Mutating a minibinder against a polyketide cyclase

The target is a polyketide cyclase from Phenylobacterium sp., possibly a single domain of the protein.

Target sequence: MTLPVGARAHRRADGRVEGVLTRDFPHSADKVWAHLTAPELLPLWLAEGRVESRLDGFARLDFGQSGSAIDSRVTQAIPLQALDYSWSGPGEPERPLRWRLRAVGPAETRLLLSVTTPEADDPARALAGWDAHLEMLAAALEGVPIKFPFQHFQAVRAALSAELRQGELLAAR

The starting design, a helical minibinder of 72 residues: MSEELQELFENLIEVLTDEDKEDIKKMFKAAKKGPDKKAYLPFFADFIFNFFFSMSQEDLEELMDKVLEKIE

The two are predicted to dock like this:
Amino acid sequence: MTLPVGARAHRRADGRVEGVLTRDFPHSADKVWAHLTAPELLPLWLAEGRVESRLDGFARLDFGQSGSAIDSRVTQAIPLQALDYSWSGPGEPERPLRWRLRAVGPAETRLLLSVTTPEADDPARALAGWDAHLEMLAAALEGVPIKFPFQHFQAVRAALSAELRQGELLAAR
Amino acid sequence: MSEELQELFENLIEVLTDEDKEDIKKMFKAAKKGPDKKAYLPFFADFIFNFFFSMSQEDLEELMDKVLEKIE
């Protein structure tokens, strides 16, 4: 498995943390898009569920007892290019999740994921979890799904924690 | 414990930081003092939510019991 292309995070003035994760996949935009939305493909790397690829469609993912269900609305959907919804359930703080795809060749897609976490979350842990799931997505696209890559998660979490701490120290001076 | 849950437990133990372990212990201690001895389950579930695993309440309880036993 390849290491992530990049993972960056910064704390906004309102206290929320915005993270940006990137990947280059040797797969078509159609295939990548299907893995973000289709109920038969989402469980290979993320969870049981479905994301309707239309404005005001629903985004519903189910983690059983191990987490809150995701139940939100799609706020932007441009087929093969953009998909926006909140990573949240009813009554939870907004956690904007913004997928961006760009076909850079017939079987080459650049993916960018923007994740906004509320101040109360542990942002480094949350973003590292997402980055680890992008590794699982890469494997699912290759047809050989893997389990959560804990060592990758740990390394990314440490790097993001350091980046956020450095940003906070600079802001306090 | 199922083979899958055992594998999750072993991997989880390896990546917990000292701060994670202290947070888990605090959740458990707080729950034991309160009226609901299983009040730790939502907090533990939120912790593992970053891994996006689906599991039953029974599996969550078993996993947490093993984690507490190991980190003490």

The site on the target includes loops bearing F63, Q65, S66, E92 and F148, a strand bearing I70, and helices bearing R125, H133, F150, F153 and R157. All structures and binding effects here are predicted in silico, not measured. Each round mutates the current lead, the best design so far, and is judged against it.

Round 1. What happens when the starting design takes N50D in helix 3 and M55L in the following loop? Result: The predicted effect is strongly negative, and both are dropped. Binder N50 originally rests against target R125, and binder M55 against target S66. The variant cannot be placed reliably, so its contacts offer no explanation.

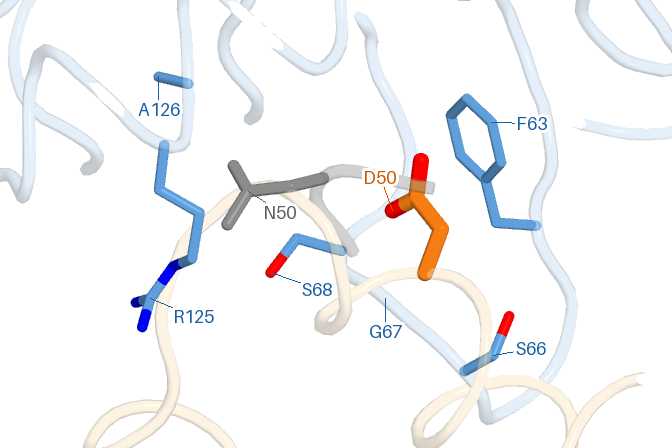
N50D overlaid on the earlier pose near target R125 and A126, with the old side chain gray, the new one orange and target residues blue. Only one of the repeated predictions is pictured each time, with dashes for its possible hydrogen bonds; the text follows the consensus of the predictions, so the two can differ.

Round 2. How does M55L fare with its loop neighbor S56P? Result: The pair underperforms badly in silico and is discarded. Binder S56 only grazes target Q65 beforehand, and no dependable pose emerges afterward. Proline restricts the backbone and might distort the loop, but its effect cannot be separated from the leucine's.

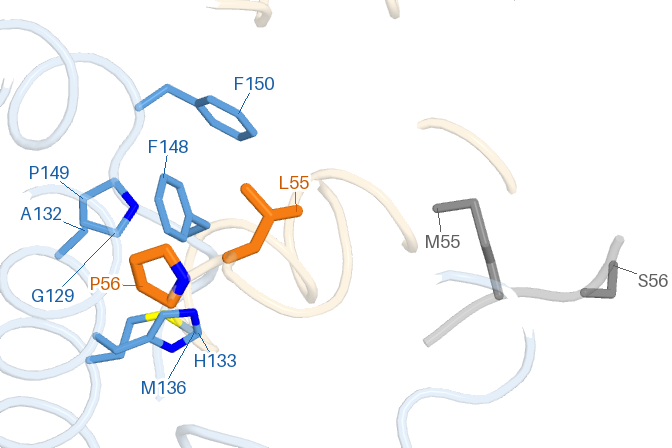
M55L and S56P overlaid on the earlier pose, with target H133, F148 and F150.

Round 3. What about E7D and L8Y in helix 1, with Q57I in helix 4? Result: The variant comes out far behind in the prediction, so the starting design stays. There, binder E7 forms a salt bridge with target K147, while binder L8 and Q57 brush target F150 and Q65, respectively. A shorter acid might miss the lysine, though without a trustworthy pose this is conjecture.

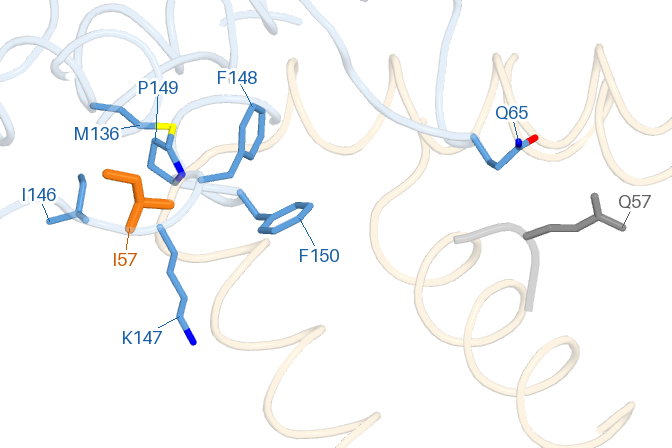
Q57I overlaid on the earlier pose, with target Q65, K147 and F148.

Round 4. What follows from F49R in helix 3, F52Y in the loop and L60H in helix 4? Result: This design outperforms the start in silico and becomes the current lead. Binder R49 keeps the phenylalanine's contact with target F63 and trades target G67 and W87 for S68 and I70. It also hydrogen-bonds to the target S68 backbone and forms a salt bridge with target E92, despite the like charge of target R95 nearby. Arginine's long stem and charged tip plausibly suit this mixed surface. Binder Y52 keeps target L46 and F63, adds A47, and leaves W87, W130 and H133. Binder H60 hydrogen-bonds to the backbone of target Q65, a residue the leucine hardly reached. No mutation can be credited alone.

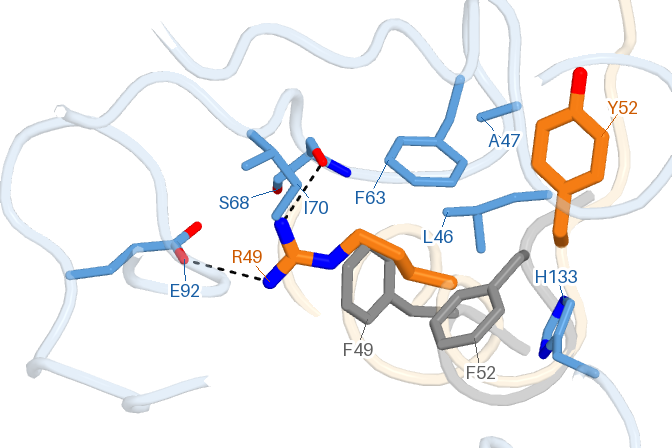
F49R and F52Y among target L46, F63, S68, I70 and E92.

Round 5. How does the new lead respond to F51H in helix 3 and S56D in the loop? Result: The predicted effect is negative, and neither is kept. Binder F51 nestles among target F148, F150 and F153, whereas histidine retains only target F148. A smaller, more polar ring probably fits this aromatic cluster less well, although binder position 56 also loses its light touch on target Q65.

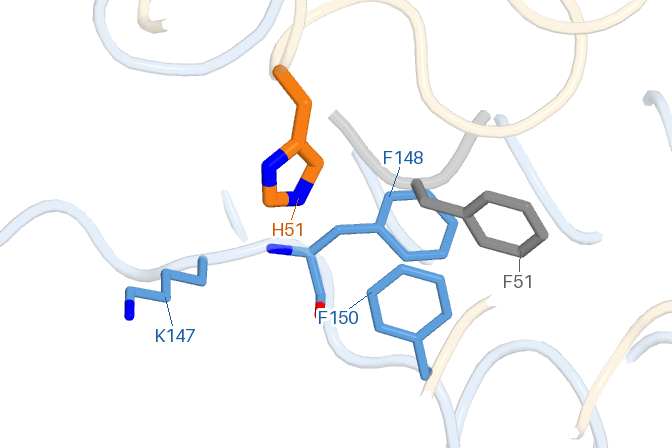
F51H beside target F148 and F150, with the old binder overlaid on the new pose.

Round 6. What if helix 1 receives L8Y and N11H? Result: The variant comes out behind in the prediction and is set aside. Binder Y8 lies against target F150 more fully than leucine does, binder H11 maintains asparagine's contact with that ring, and binder E4 gains a salt bridge to target K147. These contacts do not explain the decline.

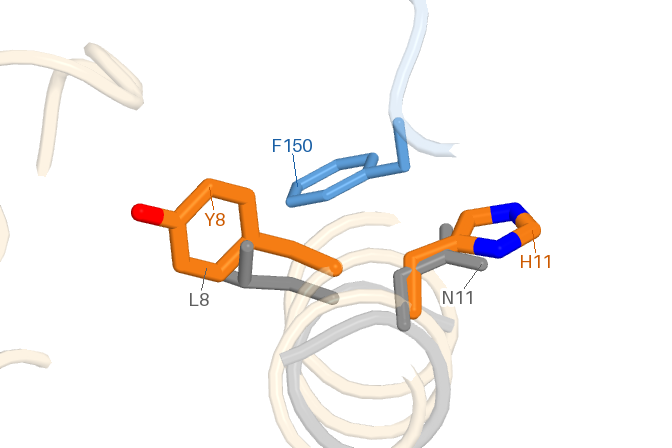
L8Y and N11H beside target F150.

Round 7. What do N50D and M55L do on the current lead? Result: They are predicted to be tolerated, with no clear change, and are not adopted. Binder position 50 exchanges a backbone hydrogen bond to target H133 for a salt bridge with target R125. Binder L55 replaces packing against target S66 with backbone hydrogen bonds to target Q65 and S66. Binder R49 loses target I70, perhaps offsetting these gains. Compare round 1: the same mutations fare differently in a different background.

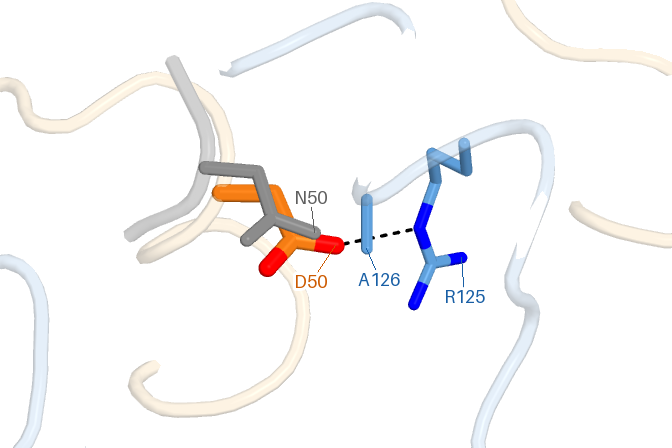
N50D beside target R125 and A126.

Round 8. Where do D23E in helix 2 and Y52G in the loop take us? Result: The design comes out ahead in the prediction, and both carry forward. Binder E23 just reaches target R125, where aspartate has no steady contact. Glycine gives up the ring's packing and only skims target L46, F63 and H133. Meanwhile, binder S54 settles against target F63 and hydrogen-bonds to the backbones of target F63 and G64. Glycine may let the loop sit closer, though its contribution is not isolated.

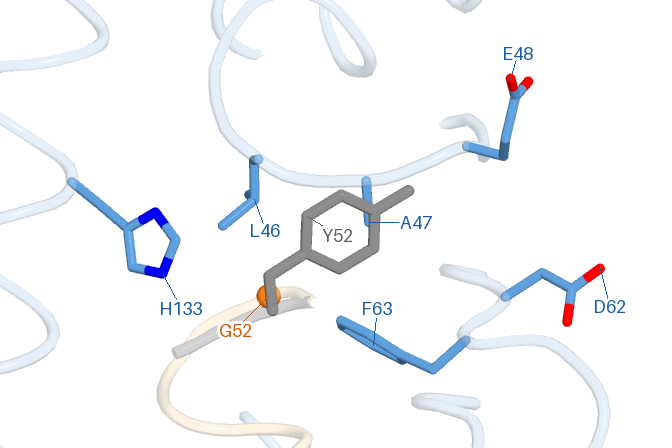
Y52G near target L46, F63 and H133.

Round 9. What comes of T17P in the first loop, the reversal E23D, and R49K? Result: Together they are predicted to be severely damaging, and the current lead stands. In that lead, binder T17 and E23 lightly touch target R157 and R125, respectively, while binder R49 bonds to target E92 and the backbones of target S68 and A69. Lysine keeps the charge but may not reproduce that network. With no reliable pose, the cause remains open.

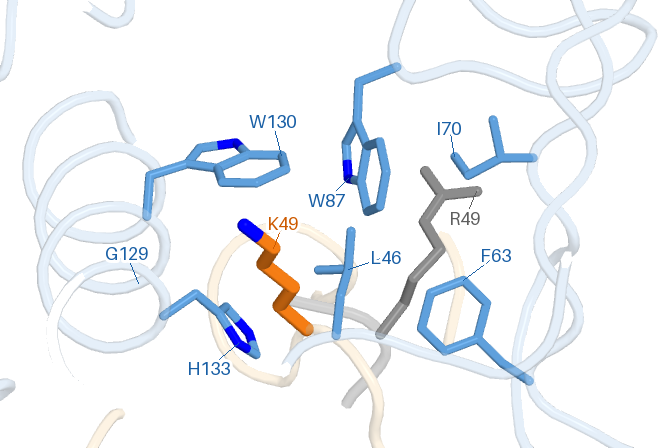
R49K overlaid on the earlier pose, with target F63, I70 and W87.

Round 10. How about N11V, D20E and F51H, spread across the first three helices? Result: The variant underperforms by a wide margin in silico and is dropped. In the current lead, binder D20 forms salt bridges with target R125 and R157, and binder N11 and F51 both meet target F150. Disturbing charged and aromatic patches together may be too much, but the variant's placement is too uncertain to tell.

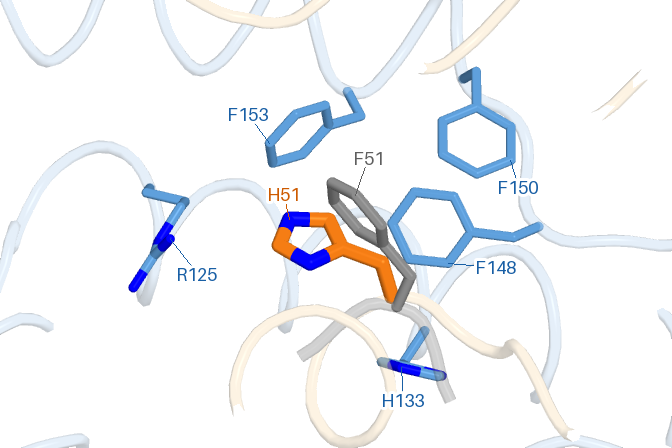
F51H with target F148, F150 and F153.

Round 11. What do the helix 3 neighbors A45R and D46V bring? Result: The predicted effect is positive, giving a new current lead. Alanine contacts only target G67; binder R45 also lies along target S66 and hydrogen-bonds to its backbone. Binder D46 sits close to another acid, target E92, whereas valine is neutral and makes only glancing contact. Relief of repulsion, the added bond, or both could be responsible.

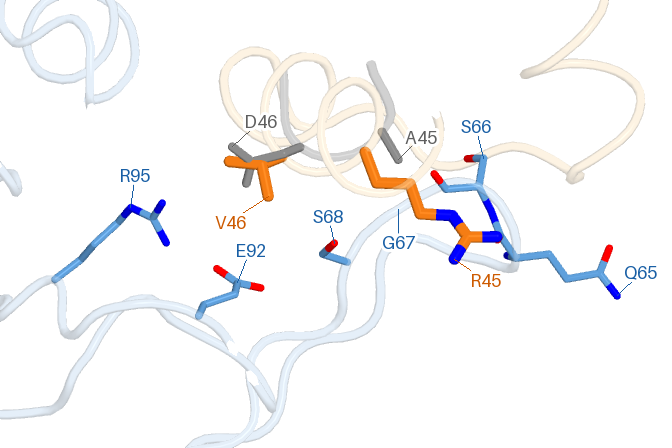
A45R and D46V near target S66, G67, E92 and R95.

Round 12. What happens when P42K in helix 3 accompanies M55L? Result: The pair is predicted to be advantageous, and both join the current lead. Proline scarcely meets target S68, while the longer binder K42 hydrogen-bonds to the backbone of target P90. The binder backbone at position 55 switches its hydrogen bonding from target Q65 and S66 to the target F63 backbone. Either change might seat the binder better against these loops.

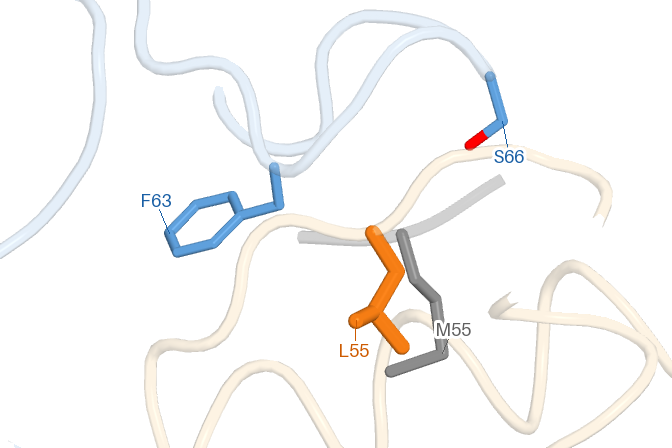
M55L beside target F63 and S66.

Round 13. What is the effect of V15K in helix 1 with K42M? Result: The design falls far behind in the prediction and is discarded. Binder V15 ordinarily tucks against target F150, F153 and Q154, a largely nonpolar setting where a charge is probably costly. Methionine also cannot donate lysine's hydrogen bond to target P90. Both explanations are inferences, since no credible pose emerges.

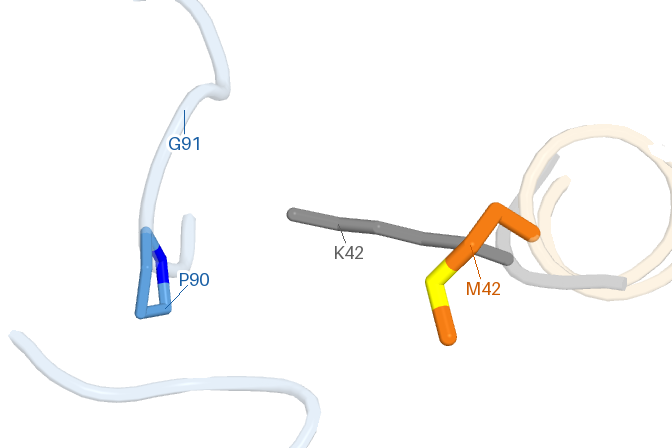
K42M overlaid on the earlier pose near target P90 and G91.

Round 14. How does N50D fare with the loop mutations F53V and S54V? Result: The combination underperforms in silico and is not kept. Binder D50 leaves target R125 and hydrogen-bonds to target W87. Binder position 53 loses its packing against target F150 and makes a backbone hydrogen bond to target S66, while binder V54 preserves serine's contact with target F63. The lost aromatic contact may matter, as may the loss of binder K42's bond to target P90.

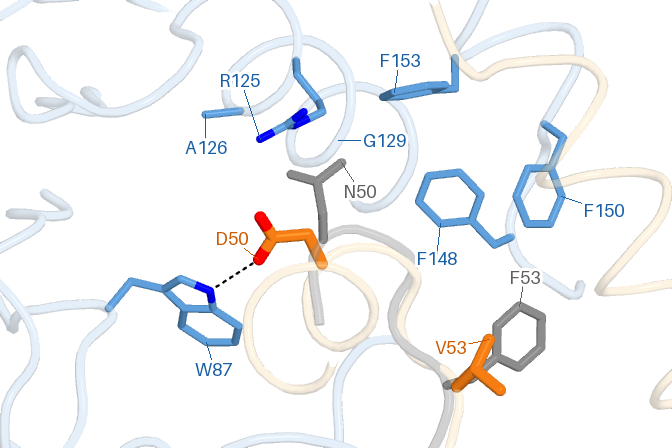
N50D and F53V with target W87, R125 and F150.

Round 15. What if we reverse charges with E14K in helix 1 and R49E? Result: The predicted effect is large and negative, so the current lead stays. Binder position 14 keeps its backbone hydrogen bond to target Q154. Binder E49 still meets target F63 but loses target I70 and the salt bridge to target E92, and binder K42 and N50 release target P90 and R125. An acid near target E92 seems the likelier cause, though it is not tested alone.

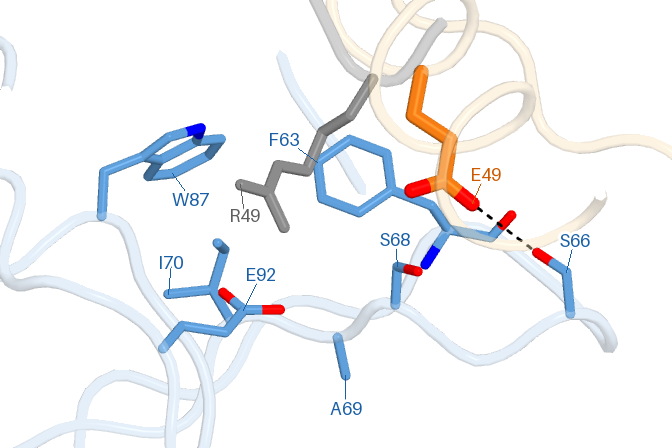
R49E among target F63, I70 and E92.

Round 16. How does the loop take L55A and S56D? Result: The variant comes out about level in the prediction, leaving the current lead in place. Binder A55 retains the backbone hydrogen bond to target F63, which suggests that leucine's bulk is dispensable here. Binder D56 no longer grazes target Q65, and binder F53 slips off target F150, without evident net cost.

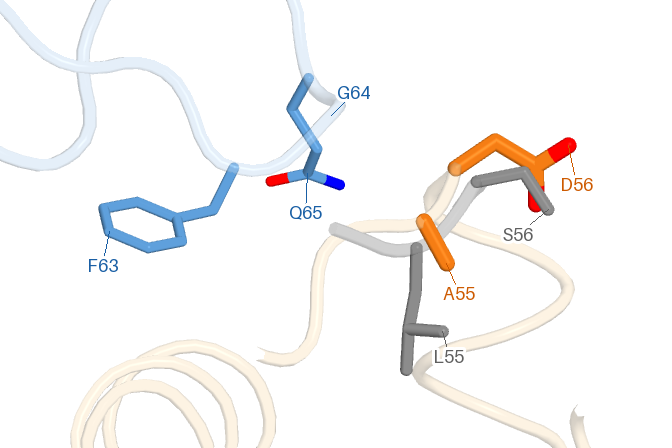
L55A and S56D near target F63, G64 and Q65.

Round 17. What do K37M and R45F in helix 3 do alongside S54V? Result: The predicted effect is neutral, and none is adopted. Binder position 37 has no steady target contact in either form. Binder F45 lies against target Q65, G67 and S68 in place of arginine's contact with target S66, and binder V54 still meets target F63. These positions appear to accept different kinds of side chain.

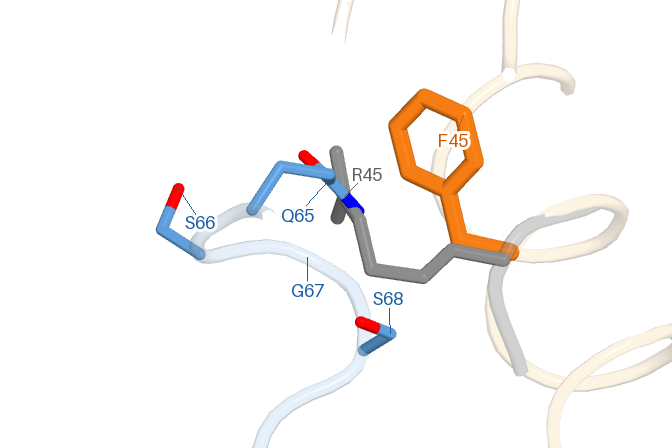
R45F beside target Q65, S66, G67 and S68.

The best design overall is that of round 12, which comes out far ahead of the start in the prediction and has a confidently modelled interface. Relative to the start, it carries D23E, P42K, A45R, D46V, F49R, F52G, M55L and L60H.

Final sequence: MSEELQELFENLIEVLTDEDKEEIKKMFKAAKKGPDKKAYLKFFRVFIRNFGFSLSQEDHEELMDKVLEKIE

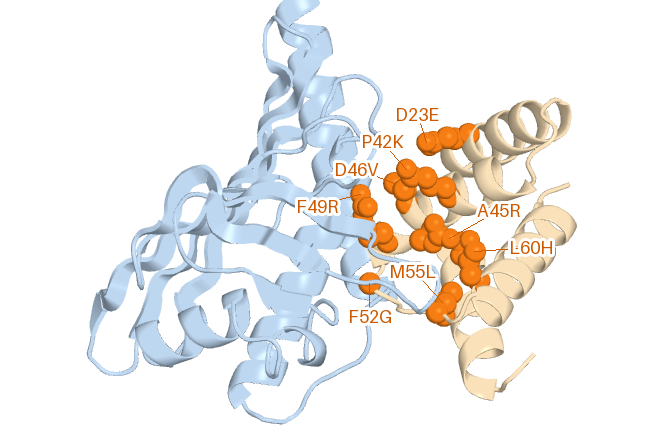
The final complex, with the target pale blue, the binder pale orange and side chains that differ from the start as orange spheres.

So what does this target want from a binder? Because every round combines mutations, preferences at single positions remain inferences. The predictions favor nonpolar cover for the target's F148, F150 and F153 cluster, supplied by binder F51 and V15, with binder N11 and F53 alongside. They favor acids at binder positions 20 and 23, both pairing with target R125 and the former also with target R157, while binder F47 and N50 rest against target R125.

Along helix 3, the predictions favor arginine at binder position 49, spanning target F63, I70 and E92, with a neutral residue at 46, something larger than alanine at 45, and lysine at 42 reaching the target P90 backbone. In the binder's following loop, they favor glycine at 52 and a close approach to target F63 by positions 54 and 55, where side-chain identity seems less important.

The changes to avoid, all found in designs predicted to bind less well, are a charge at binder position 15, histidine at 51, and lysine or glutamate at 49. Extra contacts alone, as with the larger rings at binder positions 8 and 11, do not guarantee better predicted binding.